# Mutating a minibinder against a bacterial four-helix bundle

The binder covers a broad surface of its target, a bacterial four-helix bundle protein. Several helices and a connecting loop form this surface, which mixes aliphatic, aromatic and polar side chains.

Target sequence: MKEESIIQKKSFAFAIEIYHLSKQLVAKKQFSIADQILRSGTSIGANVEEGHGGHSLKEFSLRISTAYKEAGETRYWLKLLMATGSLSEDQAGKLRTLSLEP

Starting 64-residue minibinder: MTKEDAEELEAAAKESPEAFKKVLVRVLRKEQEEQIANGEEPTVPPSPPLAPLIMGMIMSAVFN

Here is the predicted structure of the unmutated complex.
């Protein structure tokens, strides 16, 4: 069984939570923003995985920097959801706690 | 990796993805050069201490 890095494990855990959030938004018929946050939020983990498949420092660094860019976009969608009442501060806090735990 | 490297990575991350990439390449290359100097095989996924730092920076970008 291949050993995963902590960044792979945590980015995948985050993607799972984003997937669940996206389903909640779909249930509320907020299709467009659900698609946007699903894409950007799961792209973090997708880029982490591609970086670990890379064969050079430049490839790894490129993929990690792309994951960082997608994280910034995801932050924007989360802020928008909070500002419009589609995501409570409590829900955002739980997501933050799960994602930032060691 | 030094505390100064970690601070530089954090500053670059706040500046832009391009700045982050540039600093990350330099820090990883420095780590590989140290591994070679110690007679070790260089690695490309980062060493265990650097990986949690990178993950923390990515998640901080999500949550601020």
């Amino acid at each position: 069984m291949k050993e995963e890095s902590i960044i792979q494990k945590k980015s995948f855990a985050f993607a799972i939570e984003i997937y669940h959030l996206s389903k909640q938004l779909v249930a509320k018929k907020q299709f467009s923003i659900a698609d946007q946050i699903l894409r950007s939020g799961t792209s973090i983990g997708a880029n982490v995985e591609e970086g670990h498949g890379g064969h050079s420092l430049k490839e790894f660094s490129l993929r990690i920097s792309t994951a960082y860019k997608e994280a910034g976009e995801t932050r924007y969608w989360l802020k928008l959801l909070m500002a419009t009442g589609s995501l409570s501060e409590d829900q955002a806090g739980k997501l933050r706690t799960l994602s930032l735990e060691p | 990796m030094t505390k100064e490297d970690a601070e530089e990575l954090e500053a670059a991350a706040k500046e832009s993805p391009e700045a982050f990439k540039k600093v990350l390449v330099r820090v990883l290359r420095k780590e590989q050069e140290e591994q070679i100097a110690n007679g070790e095989e260089p690695t490309v996924p980062p060493s265990p201490p650097l990986a949690p730092l990178i993950m923390g920076m990515i998640m901080s970008a999500v949550f601020n």

All structures and binding effects here are computed, and none has been tested experimentally. Each design mutates the working design, the best so far, and is compared with it.

## Design 1: Leu24Ile

How does the Leu24Ile variant bind compared with the working design?

Result: It is predicted to bind more weakly. Leu24, in the binder's second helix, rests against target Ser61 and Ile64, while the variant cannot be placed reliably. Isoleucine branches nearer the backbone and may fit this helical site less well.

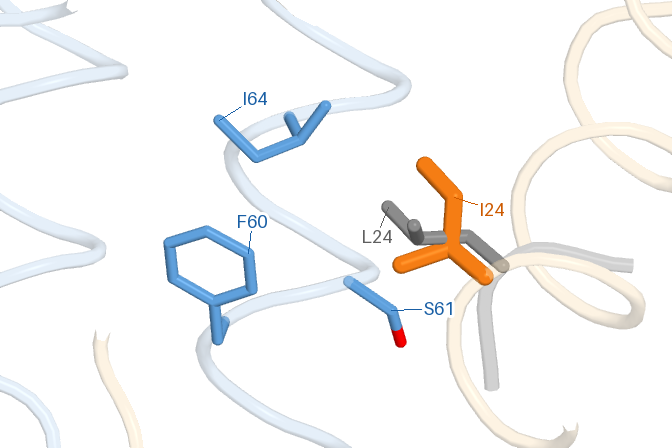
Leu24Ile beside target Phe60, Ser61 and Ile64, with the old side chain gray, the new one orange and target residues blue. Throughout, dashed lines are the polar contacts of just the one model drawn; some don't hold up in repeat predictions, and the text doesn't count them.

## Design 2: Pro45Arg

Could Pro45Arg cost the binder some of its grip?

Result: No, the predicted grip tightens greatly. In the binder's loop, Pro45 touches target His52. Arginine keeps that contact and hydrogen-bonds to the target's Glu3 backbone, while the binder's Val25 backbone gains a bond to target Ser61. The new contacts or release from proline's rigid ring may help. Pro45Arg joins the working design.

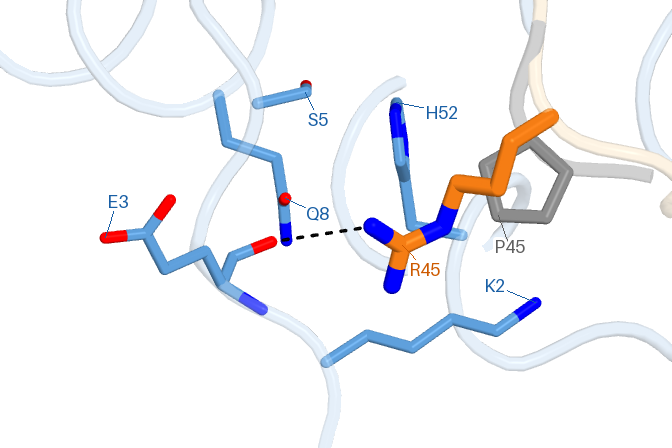
Pro45Arg with target Lys2, Glu3, Gln8 and His52.

## Design 3: Ile58Val

Should I expect Ile58Val to boost binding?

Result: No, expect a steep decline. Ile58, in the binder's third helix, only grazes target Ile44, Ile64, Ala67, Tyr68 and Ala71. The smaller valine actually sits more snugly against Ala67 and Tyr68, so the contacts do not explain the loss.

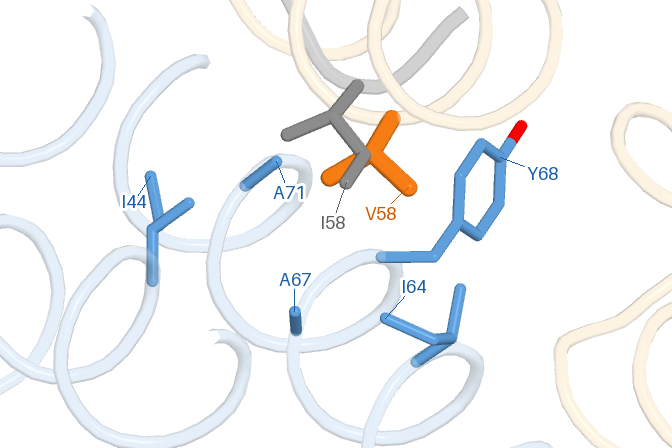
Ile58Val among target Ile44, Ile64, Ala67, Tyr68 and Ala71.

## Design 4: Ile54Asp

Should Ile54Asp be avoided?

Result: Yes, predicted binding drops sharply. Ile54, in the third helix, lies against target Ile7, and with aspartate no dependable binding arrangement emerges. Burying a charge against a hydrophobic side chain is probably costly.

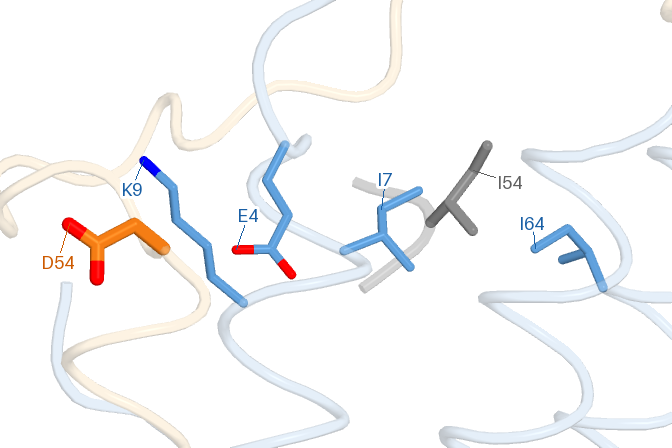
Ile54Asp, overlaid on the earlier pose, near target Ile7 and Ile64.

## Design 5: Ala51Asp

Would Ala51Asp disrupt binding?

Result: Yes, modeled binding weakens. Ala51, early in the third helix, touches target Ile7. Aspartate instead meets target Ser5 and Ile6 and hydrogen-bonds to the backbone of Ile6 and Ile7. Those bonds may not repay the cost of stripping water from its charge.

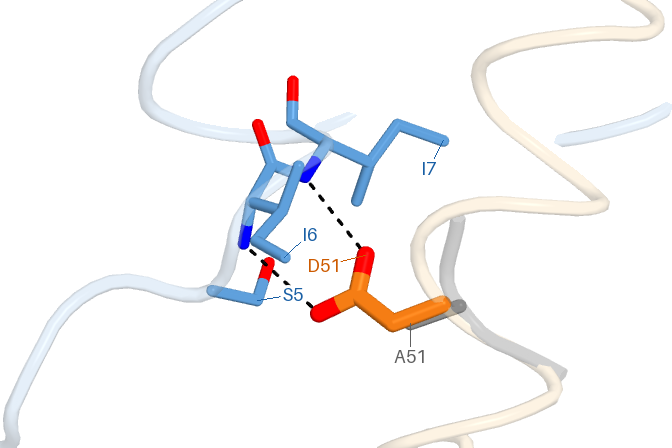
Ala51Asp beside target Ser5, Ile6 and Ile7.

## Design 6: Val62Leu

How does Val62Leu compare with the working design?

Result: It is predicted to bind far more weakly. Val62, late in the third helix, nestles against target Phe14 and Ala71. Leucine also reaches target Thr74, but binder Phe63 loses target Phe14 and binder Met55 loses target Ser11. The extra bulk seems to displace its neighbors.

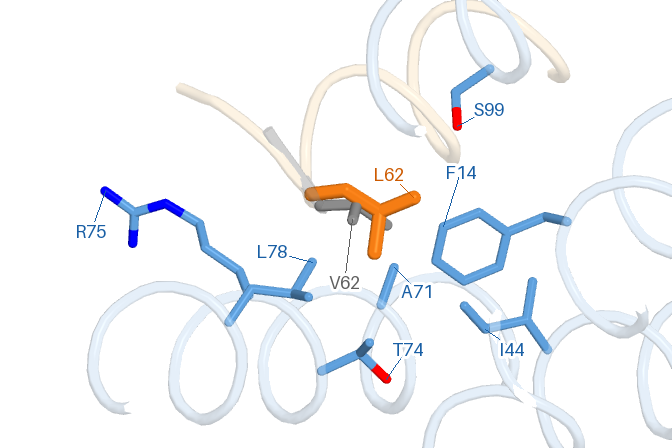
Val62Leu with target Phe14, Ala71 and Thr74.

## Design 7: Leu28Ile

Could Leu28Ile loosen the binder's hold?

Result: Yes, the modeled hold loosens considerably. Both side chains touch target Leu57 and Phe60 from the second helix. However, binder Lys21 loses target Leu62, and binder Val25 loses target Lys58 and its bond to Ser61. The different branching may shift this helix.

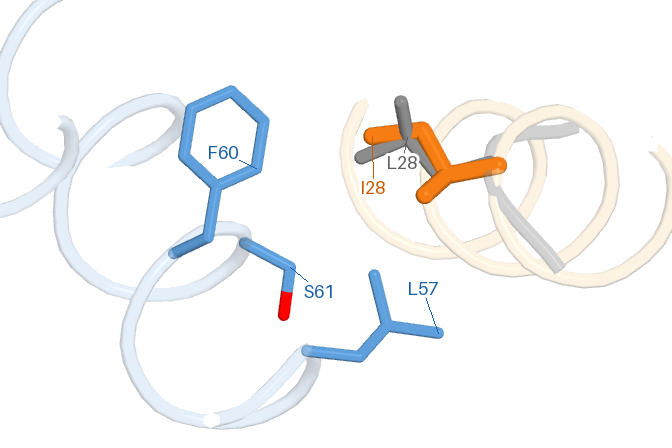
Leu28Ile against target Leu57, Phe60 and Ser61.

## Design 8: Phe20Leu/Met55Arg

Should I expect a boost from Phe20Leu/Met55Arg?

Result: No, expect a large decline. In the second helix, leucine keeps Phe20's contacts with target Ser65 and Tyr68 but loses Ile64. In the third, arginine keeps Met55's contact with target Ile7 but loses Lys10 and Ser11. Charge repulsion from Lys10 is plausible, though either mutation could be responsible.

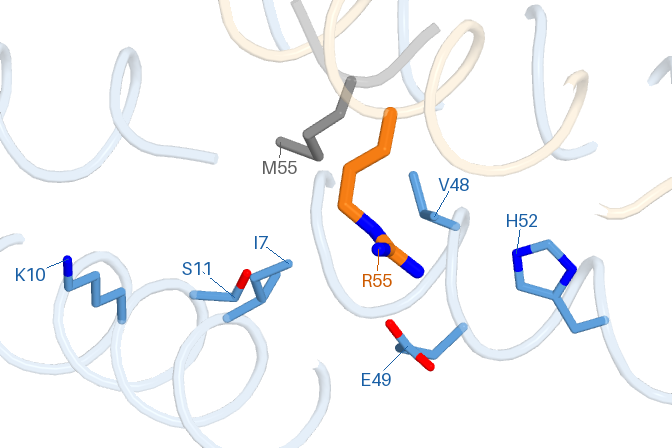
Met55Arg near target Ile7, Lys10 and Ser11.

## Design 9: Phe63Ile

Is Phe63Ile one to avoid?

Result: Yes, computed binding falls steeply. At the end of the third helix, Phe63 touches target Phe14, Leu95, Arg96 and Ser99. Isoleucine keeps all but Phe14, suggesting that the ring's reach or aromatic contact matters.

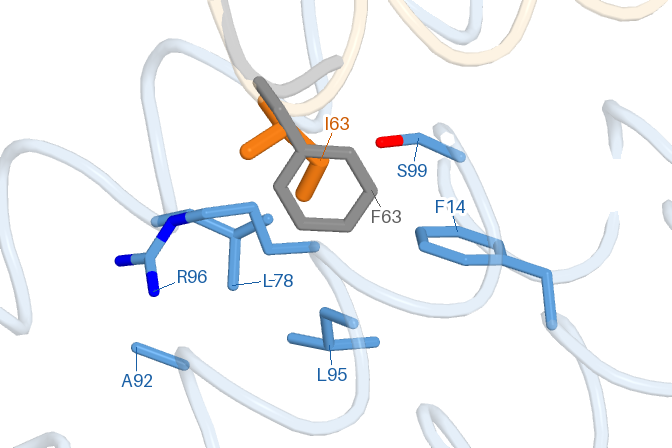
Phe63Ile among target Phe14, Leu95, Arg96 and Ser99.

## Design 10: Val62Tyr

Would Val62Tyr disturb binding?

Result: Yes, severe disruption is predicted. Valine fits against target Phe14 and Ala71, whereas the tyrosine variant finds no convincing placement. Together with the leucine result, this suggests a pocket with little room to spare.

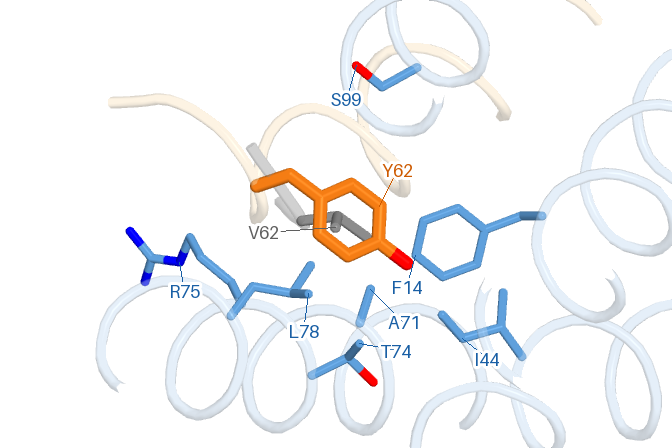
Val62Tyr near target Phe14, Ala71, Thr74 and Arg75.

## Design 11: Leu24Gln/Met59Ile

How does Leu24Gln/Met59Ile bind relative to the working design?

Result: It is expected to bind much more weakly. Leu24 touches target Ser61 and Ile64, and Met59, in the third helix, touches target Phe14 and Ser99. The variant's position is too uncertain to assign contacts. Added polarity at 24 or branching at 59 could each be at fault.

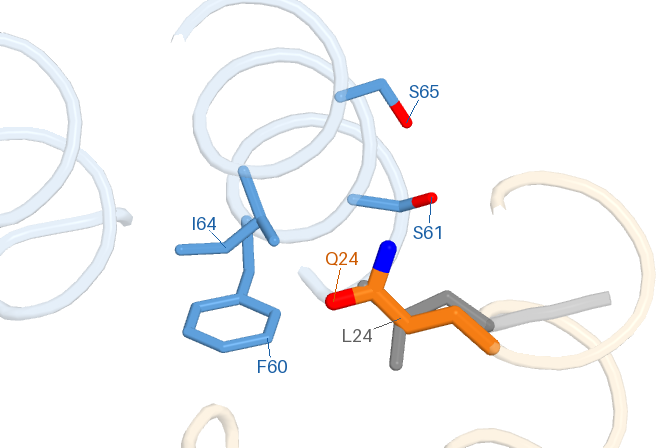
Leu24Gln beside target Phe60, Ser61 and Ile64.

## Design 12: Leu24Tyr/Leu28Ala

Could Leu24Tyr/Leu28Ala cost the binder some grip?

Result: Yes, the predicted grip slackens greatly. Tyr24 keeps target Ser61 and trades Ile64 for Phe60, while Ala28 keeps target Leu57 but no longer reaches Phe60. Binder Ala13 and Pro17 also lose target Tyr68 and Lys69, respectively. Redistributing bulk along the second helix may tilt it.

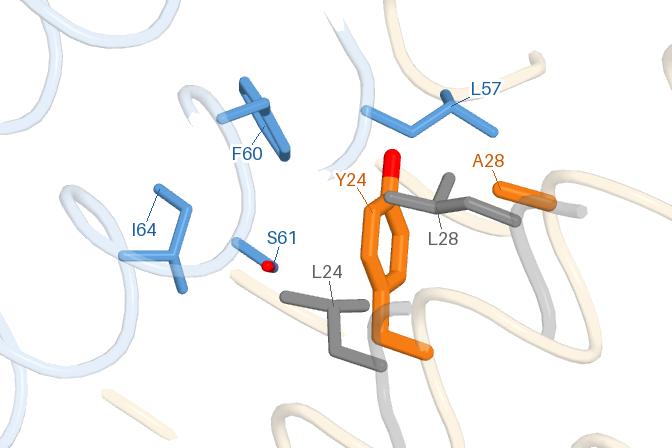
Leu24Tyr/Leu28Ala with target Leu57, Phe60, Ser61 and Ile64.

## Design 13: Met55Trp

Should I expect Met55Trp to boost binding?

Result: Yes, a boost is predicted. Tryptophan retains methionine's contacts with target Ile7, Lys10 and Ser11, adds Phe14, and hydrogen-bonds to the target's Ser99 backbone. A broad ring carrying a hydrogen-bond donor seems to suit this partly polar site. Met55Trp is carried forward.

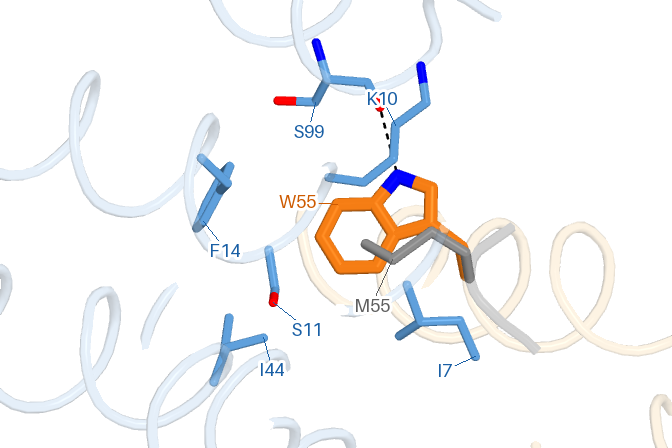
Met55Trp among target Ile7, Lys10, Ser11, Phe14 and Ser99.

## Design 14: Pro46His

Should Pro46His be avoided?

Result: Yes, modeled binding drops sharply. Pro46, in the loop, leans on target Phe60. Histidine adds target Ile7, Val48 and His52, with a backbone hydrogen bond to His52. Far away, though, binder Ala13 loses target Tyr68 and binder Pro17 loses target Lys69. Proline may help hold the loop, and so the binder, in position.

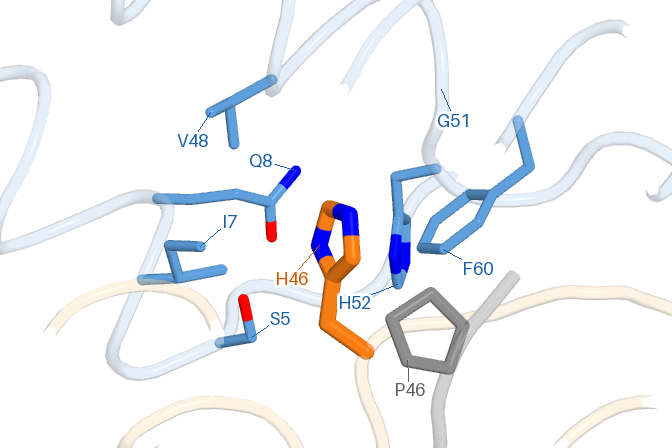
Pro46His near target Ile7, Val48, His52 and Phe60, with the old binder overlaid on the new pose.

## Design 15: Gln32Met/Arg45Tyr

Would Gln32Met/Arg45Tyr disrupt binding?

Result: Yes, the predicted disruption is large. Met32, in the second helix, touches target Leu57 just as glutamine does. Tyr45 gives up arginine's contact with target Lys2 and bond to Glu3, instead touching target Met1 and Phe60 and bonding to the backbone of His52 and Gly54. The contacts do not single out a cause.

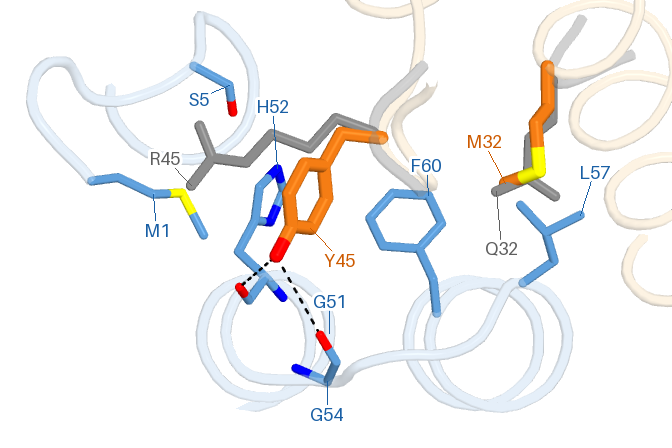
Gln32Met/Arg45Tyr with target Met1, His52, Gly54, Leu57 and Phe60.

## Design 16: Ile58Val

How does Ile58Val compare now that the working design carries Trp55?

Result: It is again predicted to bind far more weakly. Both side chains only brush target Ile44, Ile64, Ala67, Tyr68 and Ala71. Elsewhere, binder Ala13 loses contact with target Tyr68, and binder Phe20 with target Ser65. Isoleucine may fill space or support the binder's fold in ways these contacts miss.

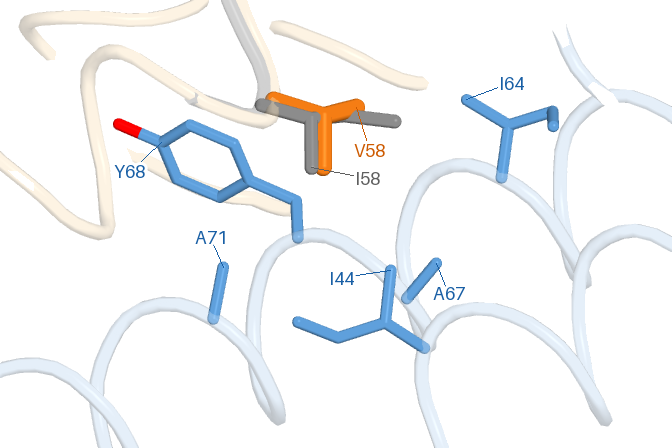
Ile58Val surrounded by target Ile44, Ile64, Ala67, Tyr68 and Ala71.

## Design 17: Val25Met/Arg45Glu

Could Val25Met/Arg45Glu weaken the grip?

Result: No, the predicted grip stays about the same, and the working design is unchanged. In the second helix, Met25 keeps target Lys58 and adds Leu57 but loses the backbone bond to Ser61. Glu45 loses the bond to target Glu3 and only skims Ser5 and His52, but it removes a positive charge near target Lys2. Gains and losses may cancel, or arginine's contacts may be dispensable.

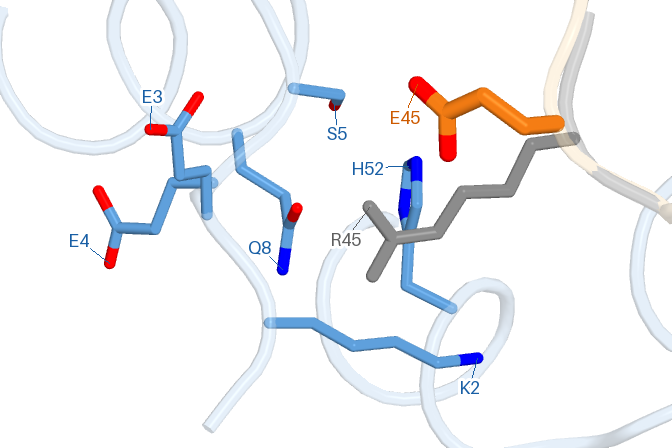
Arg45Glu near target Lys2, Glu3, Ser5 and His52.

## Design 18: Val44Ile/Ile54Thr

Should I expect Val44Ile/Ile54Thr to improve binding?

Result: No, expect a major decline. In the loop, binder Val44 touches target Ser56 and Leu57. Isoleucine trades Ser56 for target Gly54, His55 and Phe60, and its backbone bonds to Gly53 and Gly54. Binder Thr54 loses target Ile7 and merely grazes Ile64. Polarity at 54 is a plausible cause, as with aspartate, but its effect is not isolated here.

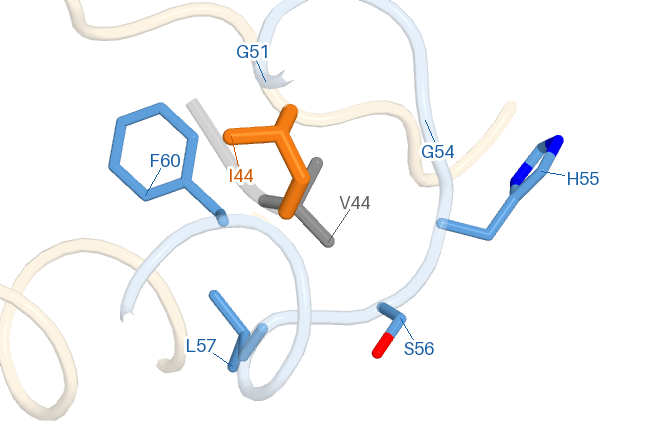
Val44Ile beside target Gly54, His55, Ser56, Leu57 and Phe60.

## Design 19: Lys21Met/Met57Phe

Should Lys21Met/Met57Phe be avoided?

Result: No, it boosts predicted binding. In the second helix, Lys21 touches target Ser61, Leu62 and Ser65, while methionine touches Ser61 and Ile64. In the third, Phe57 settles against target Tyr68, which Met57 only brushes. Binder Arg45 also gains a hydrogen bond to target Gln8. Better hydrophobic or aromatic packing may explain the gain, though neither mutation can be credited alone. Both are kept.

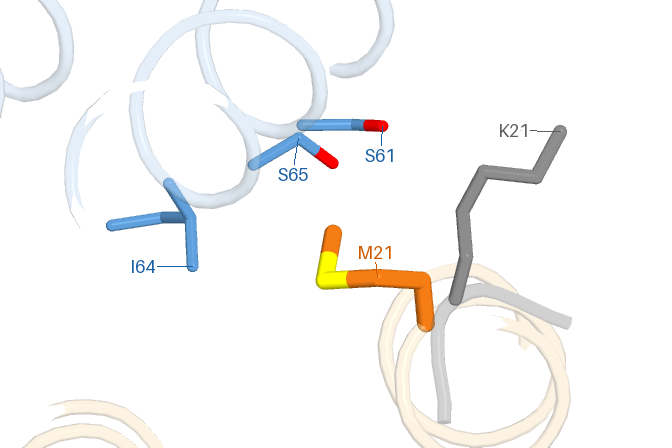
Lys21Met near target Ser61, Ile64 and Ser65, with the old binder overlaid on the new pose.

## The final design

The best design overall carries Lys21Met/Pro45Arg/Met55Trp/Met57Phe. It is predicted to bind far better than the start, with a confidently modeled interface.

Final sequence: MTKEDAEELEAAAKESPEAFMKVLVRVLRKEQEEQIANGEEPTVRPSPPLAPLIWGFIMSAVFN

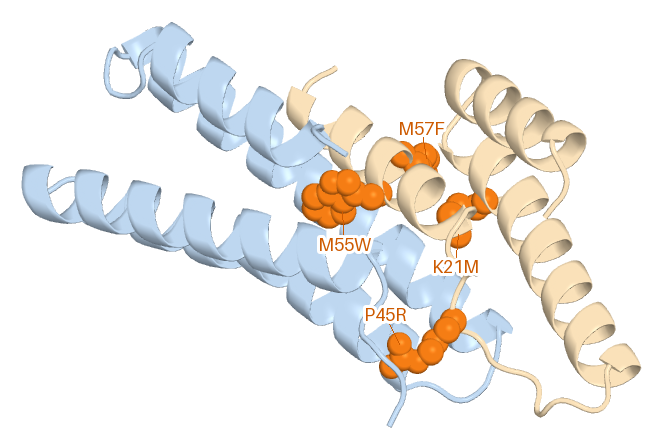
The whole final complex, with the target pale blue, the binder pale orange and side chains that differ from the start as orange spheres.

## What this target wants from a binder

The predictions favor a closely fitted, mostly hydrophobic third helix. Binder Ala51 and Ile54 cover target Ile7, while a large aromatic at 55, methionine at 59 and a compact valine at 62 surround target Phe14. Position 58 prefers isoleucine to valine, and 63 prefers phenylalanine to isoleucine. Phe57 against target Tyr68 and Met21 against target Ile64 are favored as a pair.

In the second helix, the models favor leucine at 24 and 28, with Leu28 covering target Leu57 and Phe60. In the loop, they favor proline at 46 and arginine over proline at 45, although glutamate there holds up alongside Met25.

The predictions argue against acidic residues at 51 and 54, added bulk at 62, and isoleucine at 24 or 28. Extra contacts alone are a poor guide, since several mutations gain them locally while losing others elsewhere and are predicted to bind more weakly.